Client: An arginine on my target, the FAD assembly factor SdhE from Alphaproteobacteria, is surrounded by residues from both chains of my antibody Fv.

The target is: MTGTKRSSEGLDAHRRKLLFRSWHRGMREMDLILGTFADAEIGTLTADEIDQYERLLDIVDTEFLPLVTGERPVPAEIDCAVLQKILASRRTMTF

The starting Fv is: VH: EVQLQESGAELMKPGASVKISCKATGYTFTLGYTEWIKQRPGHSLEWIGEIHPKYGWTYYNEKVKGKVTFTADASSNTAYMQLSSLTSEDSAVYYCARSLPPFQYWGQGTTLTVSS VL: DIELTQSPATLSVTPGDSVSLSCRASQSIYNLLHWYQQKSHESPRLLIKYASTLMSGIPSRFSGSGSGTDFTLSINSVETEDFGVYFCQQSLERPVTFGGGTKLDIK

The two are predicted to dock like this:
């Protein structure tokens, strides 16, 4: 059971920091992709998934963009549950 | 059913102000940006800017600096664009769109006519 | 700002012809290029996202290719319902920009 309540929105400090990082990548498209994903999902990710997400956020945008848009295949060493959730969020037409 | 419904056509005089609305249904309005796009007769599509309804973040095309103000009301799922000090150059169709990205869902367009 | 240059400005074709529409960016935009169709008195309709991903409900005769600065929208065997104006759009950075459009006329 995860997701701590540090404010009226229920996000602990670590999750708030990751949400901030998601929206402040610098490339408009990556901000929108990751920020929107984080807004929808970060409160319900498990502790292990939060660690996965933090590592994904360390990938520079020029390397991460072709993976999340489907231009390049995902390397096995970074393929994880959270990355698959991000890719799945790009396939939906509503959320 | 995702839908963006814009307010009706406007006939305005130079110097006036107008506020165009864009009501969103069928999606979570606060999860993404609402985009505004202008199309003058005989011209291409021109991005005016965008607003994030949850955070209030706005970005404006430099070309419309001082002309345009965006607001959003999360409780009514409605975005607004106000144009001030109208001139004939403001006569156009104005679209709102949802940024997913990209712009998959568009409003039907609001025709603004500014005539003296 | 990133400029998108579309060519040709107008293309007249006979139904059944195959055509290619060009969009060139003033700098690399990776695959962040999207194609829209606009028919008279209608809102733009998203056809292709991220250079090559065909949107649901769009006929398979449409396809997109390219990366970096040079992008192509292809229509295999044009139908009368395809005429209209086609716009490309980049989403890499603000301001978001559109190309000038290519008008596809049926001969």
């Amino acid at each position: 059971m995860t997701g701590t309540k540090r404010s009226s929105e229920g996000l602990d400090a670590h999750r708030r920091k990751l949400l901030f990082r998601s929206w402040h990548r610098g490339m408009r498209e990556m901000d929108l992709i990751l920020g929107t994903f984080a807004d929808a999902e970060i409160g319900t990710l498990t502790a292990d998934e939060i660690d996965q997400y933090e590592r994904l956020l360390d990938i520079v945008d020029t390397e991460f963009l072709p993976l999340v848009t489907g231009e390049r295949p995902v390397p096995a060493e970074i393929d994880c549950a959270v990355l698959q959730k991000i890719l799945a969020s790009r396939r939906t037409m509503t959320f | 059913e995702v839908q963006l419904q814009e307010s009706g056509a406007e006939l305005m005089k130079p110097g006036a102000s107008v506020k165009i609305s864009c009501k969103a249904t069928g999606y979570t309005f606060t999860l993404g940006y609402t985009e505004w796009i202008k199309q003058r007769p005989g011209h291409s599509l021109e991005w005016i800017g965008e607003i994030h309804p949850k955070y209030g973040w706005t970005y404006y095309n430099e070309k419309v600096k001082g002309k345009v103000t965006f607001t959003a009301d999360a409780s009514s799922n409605t975005a607004y664009m106000q144009l001030s000090s109208l001139t004939s150059e403001d006569s156009a169709v104005y679209y709102c769109a949802r940024s997913l990205p990209p712009f998959q869902y568009w409003g039907q367009g609001t025709t603004l006519t500014v005539s003296s | 700002d990133i400029e998108l240059t579309q060519s040709p400005a107008t293309l007249s074709v006979t139904p059944g012809d195959s055509v290619s529409l060009s969009c060139r960016a003033s700098q690399s935009i990776y695959n962040l290029l999207h194609w829209y169709q606009q028919k008279s008195h209608e809102s733009p309709r998203l056809l292709i996202k991220y250079a090559s991903t065909l949107m649901s409900g769009i006929p398979s005769r449409f396809s997109g290719s390219g990366s970096g600065t040079d992008f192509t929208l292809s229509i295999n065997s044009v139908e009368t319902e395809d005429f209209g104006v086609y716009f490309c759009q980049q989403s890499l950075e603000r301001p978001v920009t559109f190309g000038g459009g290519t008008k596809l006329d049926i001969k």

How is that arginine held?

Consultant: Numbering each chain sequentially, it is Arg28. It forms salt bridges with heavy-chain Glu35 and Glu50 and lies against light-chain Arg94 and Val96. All structures and binding effects here are a prediction model's presumably reasonable estimates, not measurements. Residues without a chain label are the target's.

Client: Heavy-chain Ser99, in CDR-H3, grazes Arg28 and Leu32. What does S99D do?

Consultant: It is computed to be strongly unfavorable, leaving no reliable pose. Acid beside arginine sounds attractive, but two glutamates already serve Arg28, and another carboxylate may crowd them.

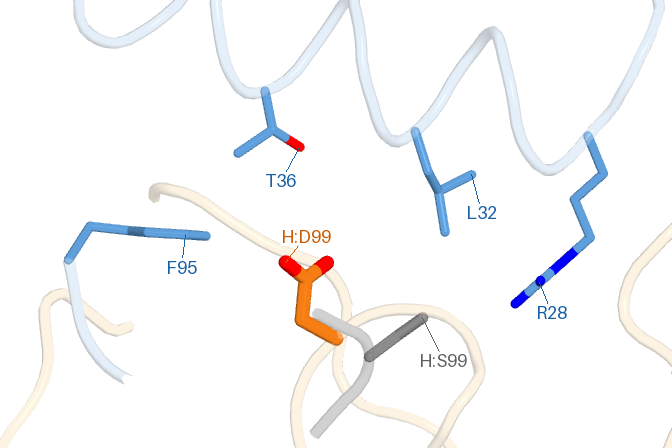
Heavy-chain S99D overlaid on the earlier pose near Arg28 and Leu32, with the old side chain gray, the new orange and target residues blue. Here and below, any dashes link polar atoms that lie close in one sampled model; the discussion ignores those that don't recur across predictions.

Client: And heavy-chain E35P, at the CDR-H1 salt bridge to Arg28?

Consultant: It is predicted to be very harmful, and the docking becomes uncertain. Proline removes the charge and may also distort the strand.

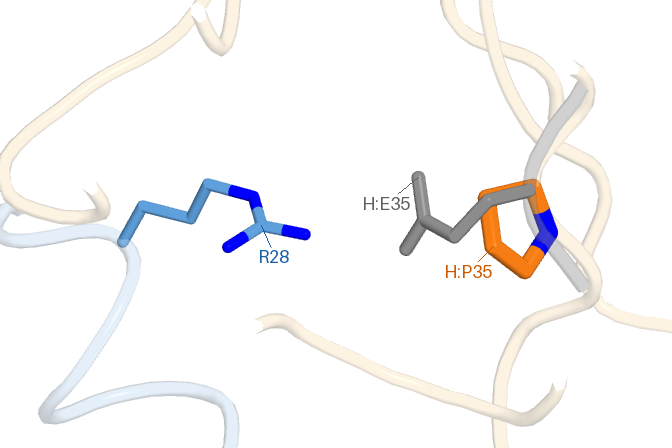
Heavy-chain E35P overlaid on the earlier pose beside Arg28.

Client: Heavy-chain Tyr33, in CDR-H1, rests on Trp23 and Leu32. How does Y33L fare?

Consultant: It outperforms the start in silico and becomes the running best. Leucine keeps both contacts. Asp39 gains hydrogen bonds from heavy-chain His52 and the heavy-chain Gly32 backbone, while losing its salt bridge to heavy-chain Lys54. A smaller hydrophobe probably lets the loops settle differently.

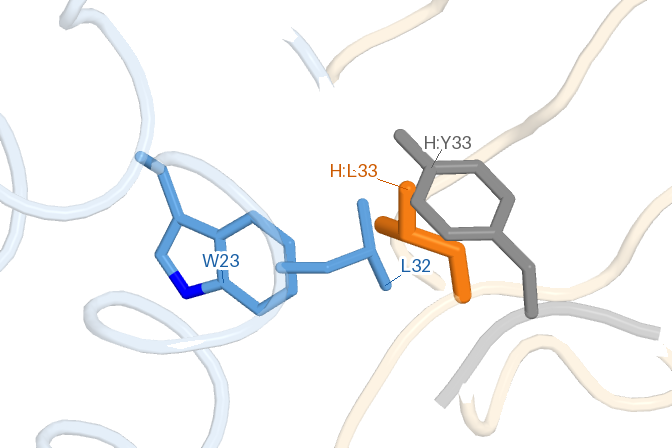
Heavy-chain Y33L with Trp23 and Leu32.

Client: What about heavy-chain L31N + light-chain Y50W + light-chain R94H? The leucine touches Asp39 and Ala40, the tyrosine Arg90, and the arginine lies against Arg28 while pairing with Asp31.

Consultant: That mutant is a much poorer predicted binder, and its pose shifts. Asparagine contacts Phe95 instead, tryptophan stays on Arg90, and histidine keeps Arg28 but loses Asp31. The broken salt bridge may matter, though no mutation is isolated.

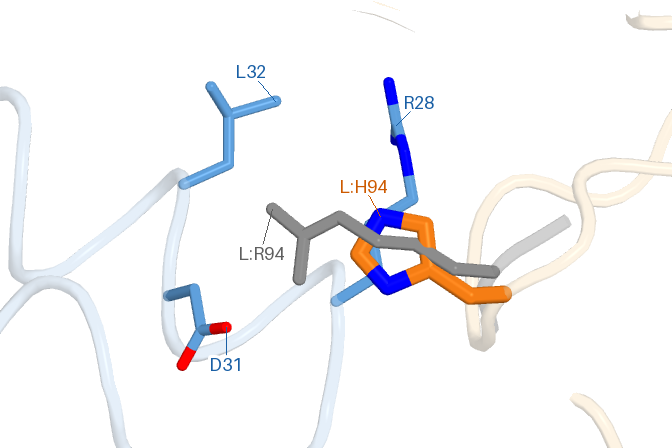
Light-chain R94H with Arg28, Asp31 and Leu32.

Client: In CDR-H2, heavy-chain His52 touches Trp23 and Asp39, Tyr55 touches Leu19, and Trp57 covers Phe20, Trp23 and His24. Suppose these become H52K + Y55I + W57H?

Consultant: Together they are predicted to destabilize the complex severely. The antibody moves, lysine retains only Trp23, and the other two lose stable contact. This aromatic patch probably needs broad rings against it.

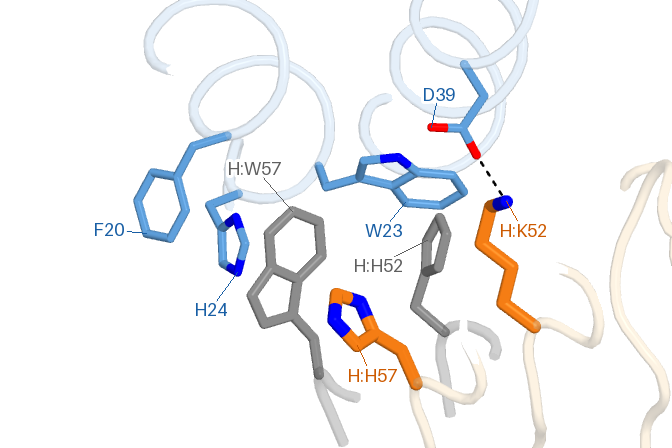
Heavy-chain H52K + W57H with Phe20, Trp23, His24 and Asp39.

Client: In the running best, heavy-chain Ser99 hydrogen-bonds to Arg28. What does S99D do on this background?

Consultant: It again underperforms badly in silico, with no dependable pose. A small neutral hydroxyl seems to suit this spot better than a charge.

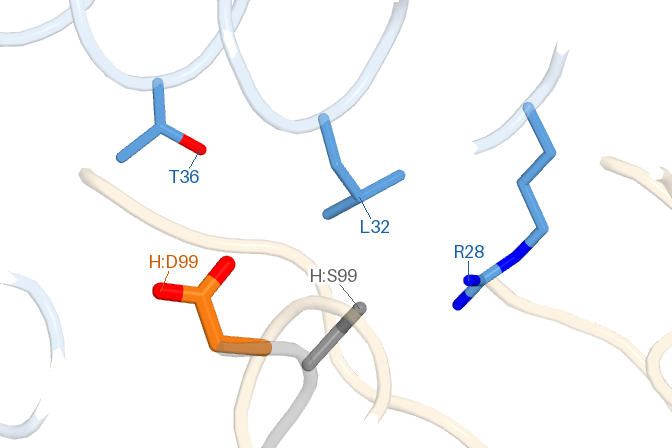
Heavy-chain S99D overlaid on the earlier pose near Arg28, Leu32 and Thr36.

Client: Consider heavy-chain S99G + heavy-chain L100T + light-chain L32F. Beyond that serine's bond, the heavy-chain leucine brushes Met93 and Phe95, and the light-chain leucine meets Glu29 and Leu65.

Consultant: The combination is computed to be highly unfavorable, and no clear docking emerges. A lost hydroxyl, reduced hydrophobic surface or a crowding ring could each contribute.

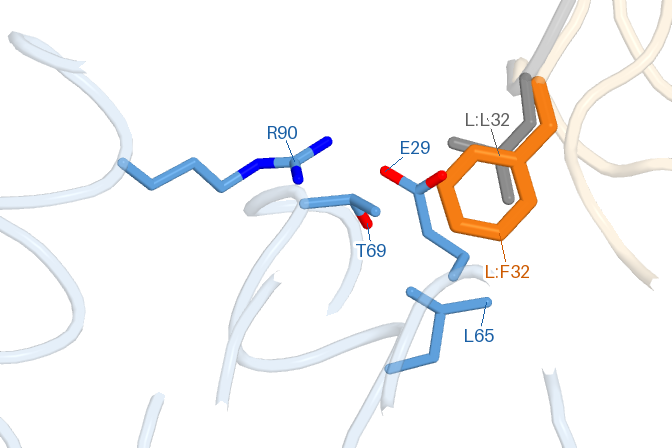
Light-chain L32F overlaid on the earlier pose near Glu29, Leu65 and Arg90.

Client: Heavy-chain Glu50, in CDR-H2, also pairs with Arg28. What happens with E50R?

Consultant: It is predicted to be severely harmful, with no trustworthy pose. Reversing the charge presumably turns attraction to Arg28 into repulsion.

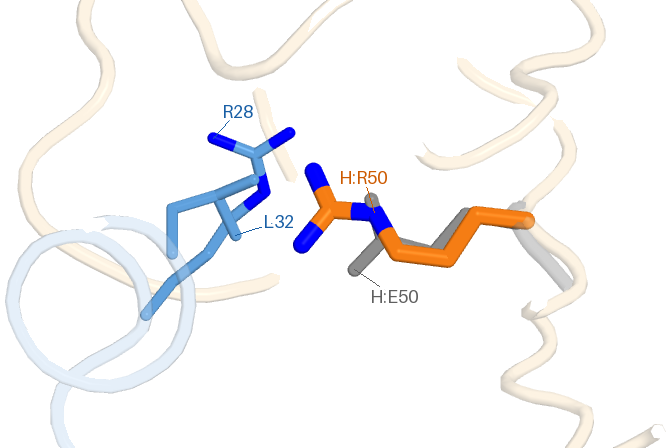
Heavy-chain E50R overlaid on the earlier pose near Arg28 and Leu32.

Client: And heavy-chain L100A alone, given that the leucine only skims Met93 and Phe95?

Consultant: It makes a far poorer predicted binder. Alanine still contacts Phe95, so the contacts don't explain such a drop. The larger side chain may fill space or support CDR-H3.

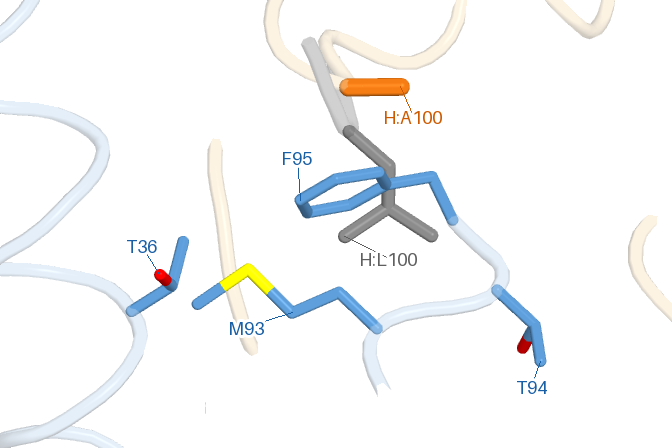
Heavy-chain L100A with Thr36, Met93 and Phe95.

Client: Heavy-chain Arg98, at the base of CDR-H3, lightly touches Phe95. How about R98F?

Consultant: It underperforms the running best in silico. The ring does pack against Phe95, but heavy-chain Leu31 leaves Asp39 and Ala40, and heavy-chain Gly32 loses its bond to Asp39. The rearrangement may cost more than the new packing offers.

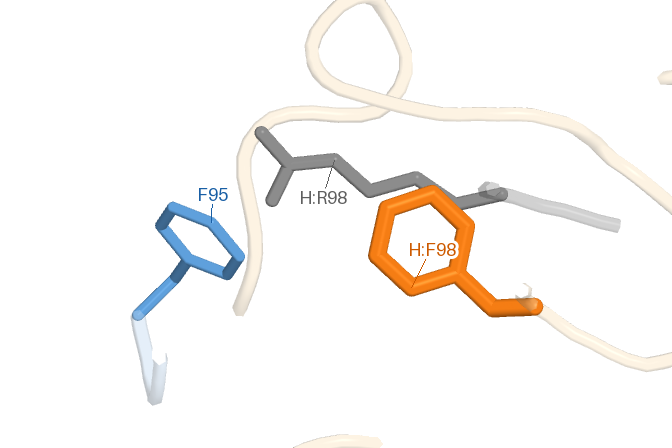
Heavy-chain R98F beside Phe95.

Client: What of heavy-chain Y55Q + heavy-chain S99K + light-chain R94K? The originals touch Leu19, bond to Arg28 and pair with Asp31, respectively.

Consultant: They are predicted to destabilize the complex greatly, leaving its arrangement uncertain. A lysine at heavy-chain 99 could repel Arg28, but the three effects can't be separated.

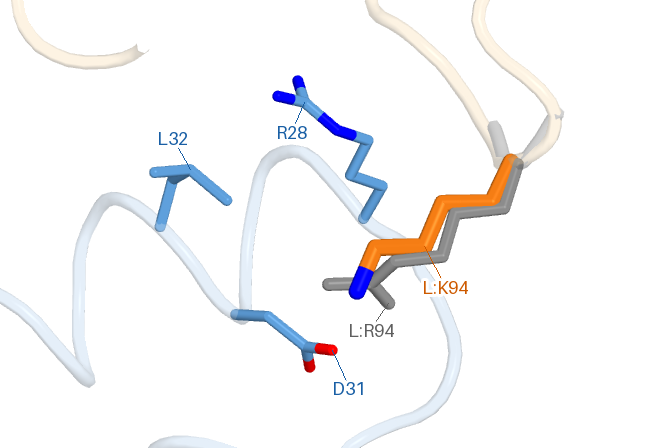
Light-chain R94K overlaid on the earlier pose near Arg28 and Asp31.

Client: How about heavy-chain G32H + heavy-chain P101A + light-chain L32I? The glycine backbone bonds to Asp39, the proline contacts Glu29 and Leu32, and the leucine meets Glu29 and Leu65.

Consultant: This set is computed to be favorable and becomes the running best, alongside heavy-chain Y33L. Histidine brushes Thr94 and Phe95, alanine only skims Arg28, Glu29 and Leu32, and isoleucine keeps Glu29. Heavy-chain Tyr55 gains packing and a hydrogen bond with Asp39, and heavy-chain Leu100 reaches Thr36. The loops may seat better overall, but no single mutation earns the credit.

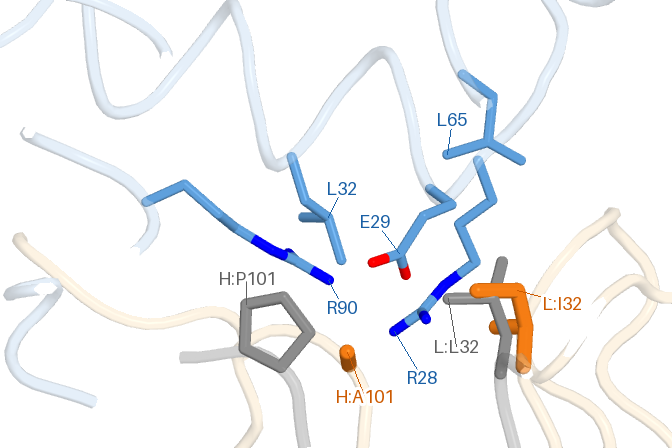
Heavy-chain P101A + light-chain L32I with Arg28, Glu29, Leu32 and Leu65.

Client: Heavy-chain Tyr59 sits at the fringe of Trp23 and His24. What does Y59R do?

Consultant: It is predicted to be very harmful, and no convincing pose remains. Such faint contacts don't account for that. Perhaps the ring supports CDR-H2, or the added charge disturbs the glutamates holding Arg28.

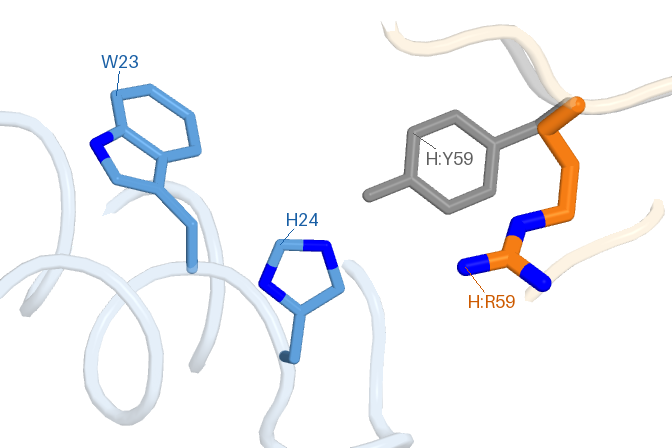
Heavy-chain Y59R overlaid on the earlier pose near Trp23 and His24.

Client: And heavy-chain H32V + Y55R + P102F? The histidine brushes Thr94 and Phe95, the tyrosine engages Leu19, Trp23 and Asp39, and the proline has no lasting contact.

Consultant: The mutant underperforms by a wide margin in silico. Valine makes no stable contact, arginine merely grazes Ser7 and Leu19, and phenylalanine skims Met93. Heavy-chain Leu100 also leaves Thr36 and Phe95. Losing the tyrosine is one plausible cause.

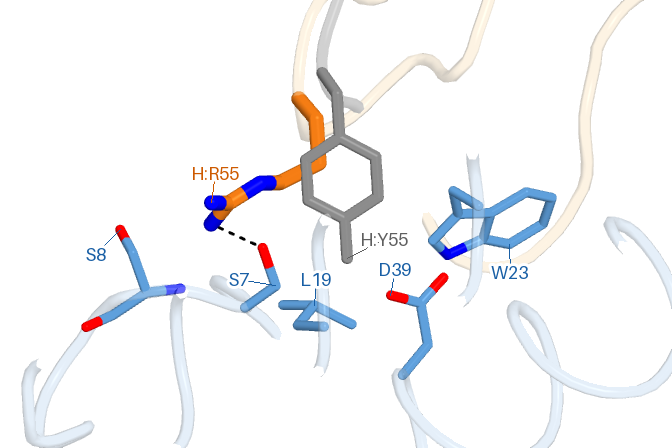
Heavy-chain Y55R with Ser7, Leu19, Trp23 and Asp39.

Client: What if that tyrosine on Leu19, Trp23 and Asp39 changes alone, as heavy-chain Y55K?

Consultant: That is computed to be strongly unfavorable, with no reliable docking. Lysine could in principle pair with Asp39, but tyrosine's combination of flat ring and hydroxyl appears more valuable.

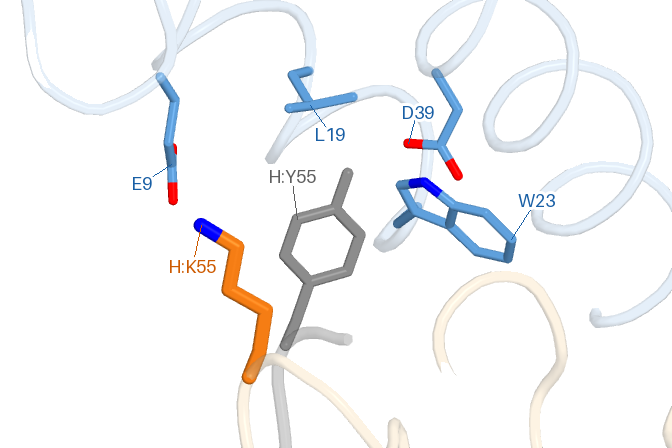
Heavy-chain Y55K overlaid on the earlier pose near Leu19, Trp23 and Asp39.

Client: Take heavy-chain F103L + light-chain I32L + light-chain S91T. The phenylalanine grazes Arg28, the isoleucine touches Glu29, and the serine has a backbone hydrogen bond with Arg28.

Consultant: The result is a poorer predicted binder. The heavy-chain leucine loses contact, the light-chain leucine keeps Glu29, and threonine only brushes Arg28 and Glu29. Hydrogen bonds from light-chain Tyr50 to Glu29 and heavy-chain Tyr55 to Asp39 also go, suggesting a loosened polar network.

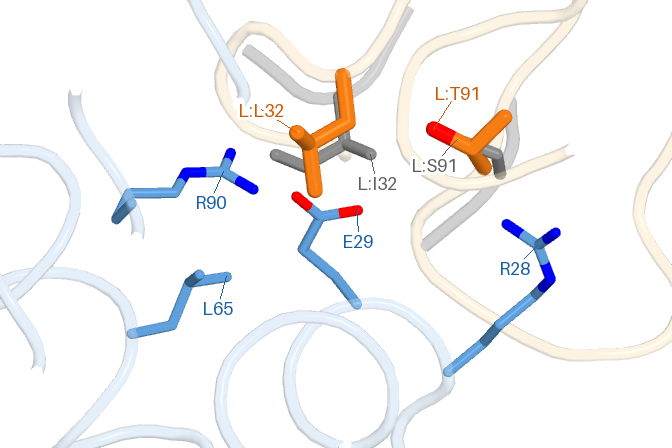
Light-chain I32L + S91T with Arg28, Glu29 and Leu65.

Client: And heavy-chain T30P + light-chain I32L + light-chain E93D? The threonine has no regular partner, the isoleucine meets Glu29, and the glutamate skims Arg28.

Consultant: They are predicted to be harmful. Proline stays clear of the target, leucine keeps Glu29, and aspartate grazes Gly26, Met27 and Arg28. Little changes locally, but heavy-chain Tyr55 leaves Asp39 and heavy-chain Leu100 leaves Phe95, which may explain the decline. Both mutants restoring the light-chain leucine do worse, though neither isolates it.

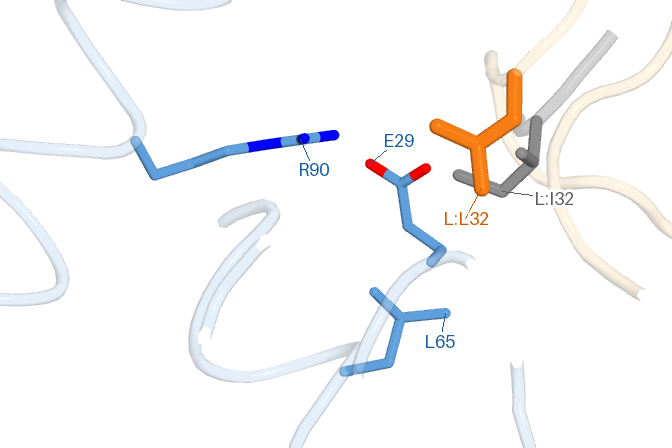
Light-chain I32L with Glu29, Leu65 and Arg90.

Client: Heavy-chain Leu100 lies against Thr36 and Phe95 in the running best. What does L100E do?

Consultant: It is predicted to destabilize the complex. Glutamate keeps Phe95 but loses Thr36, and light-chain Tyr50 loses its hydrogen bond to Arg90. A carboxylate probably suits this largely nonpolar spot less well.

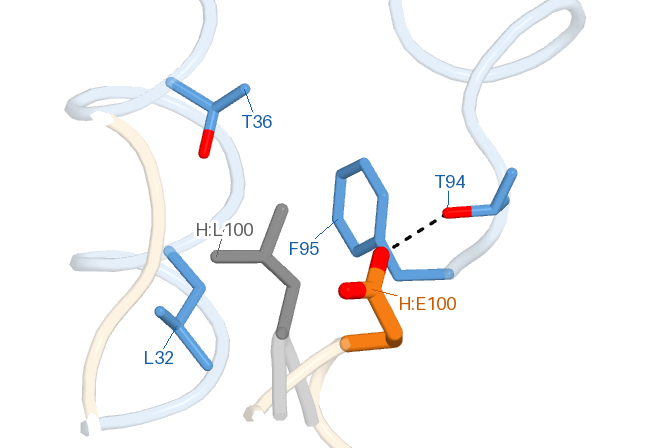
Heavy-chain L100E with Leu32, Thr36 and Phe95.

Client: Which design comes out best overall?

Consultant: The one carrying heavy-chain G32H + Y33L + P101A and light-chain L32I. It is a far better predicted binder than the start, with a confidently modelled interface.

Its sequence is: VH: EVQLQESGAELMKPGASVKISCKATGYTFTLHLTEWIKQRPGHSLEWIGEIHPKYGWTYYNEKVKGKVTFTADASSNTAYMQLSSLTSEDSAVYYCARSLAPFQYWGQGTTLTVSS VL: DIELTQSPATLSVTPGDSVSLSCRASQSIYNILHWYQQKSHESPRLLIKYASTLMSGIPSRFSGSGSGTDFTLSINSVETEDFGVYFCQQSLERPVTFGGGTKLDIK

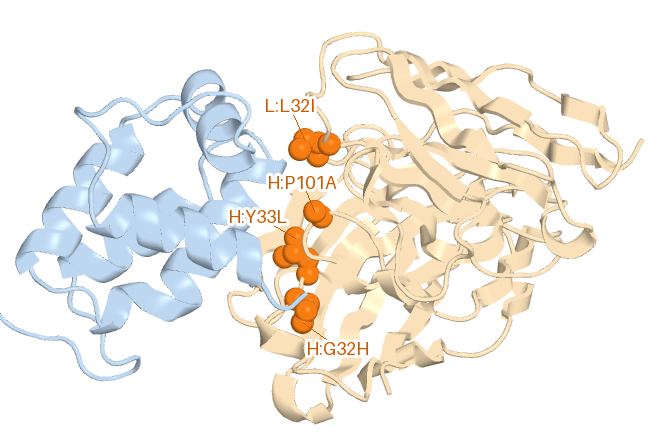
The final complex, with the target pale blue, the binder pale orange and side chains that differ from the start as orange spheres.

Client: So what does this target want from a binder?

Consultant: The predictions favor an acidic cradle for Arg28: heavy-chain Glu35 and Glu50, with a small neutral hydrogen-bonding partner at heavy-chain 99. Light-chain Ser91 and Leu92 add backbone hydrogen bonds there. Light-chain Arg94 pairs with Asp31 and light-chain Tyr50 bonds to Glu29 and Arg90, although neither is tested alone.

Around Trp23 they favor rings: heavy-chain His52, Trp57 and Tyr55, whose hydroxyl also reaches Asp39, with heavy-chain Tyr59 kept at the edge. Leucine suits heavy-chain 33, against Leu32, and heavy-chain 100, against Thr36 and Phe95. Heavy-chain Arg98 bonds to the Phe95 backbone. Heavy-chain His32 and Ala101 and light-chain Ile32 are supported as a group.

The predictions argue against replacing either cradle glutamate, placing a charge at heavy-chain 99, trading the CDR-H2 tyrosines for basic residues, and making heavy-chain 100 tiny or acidic.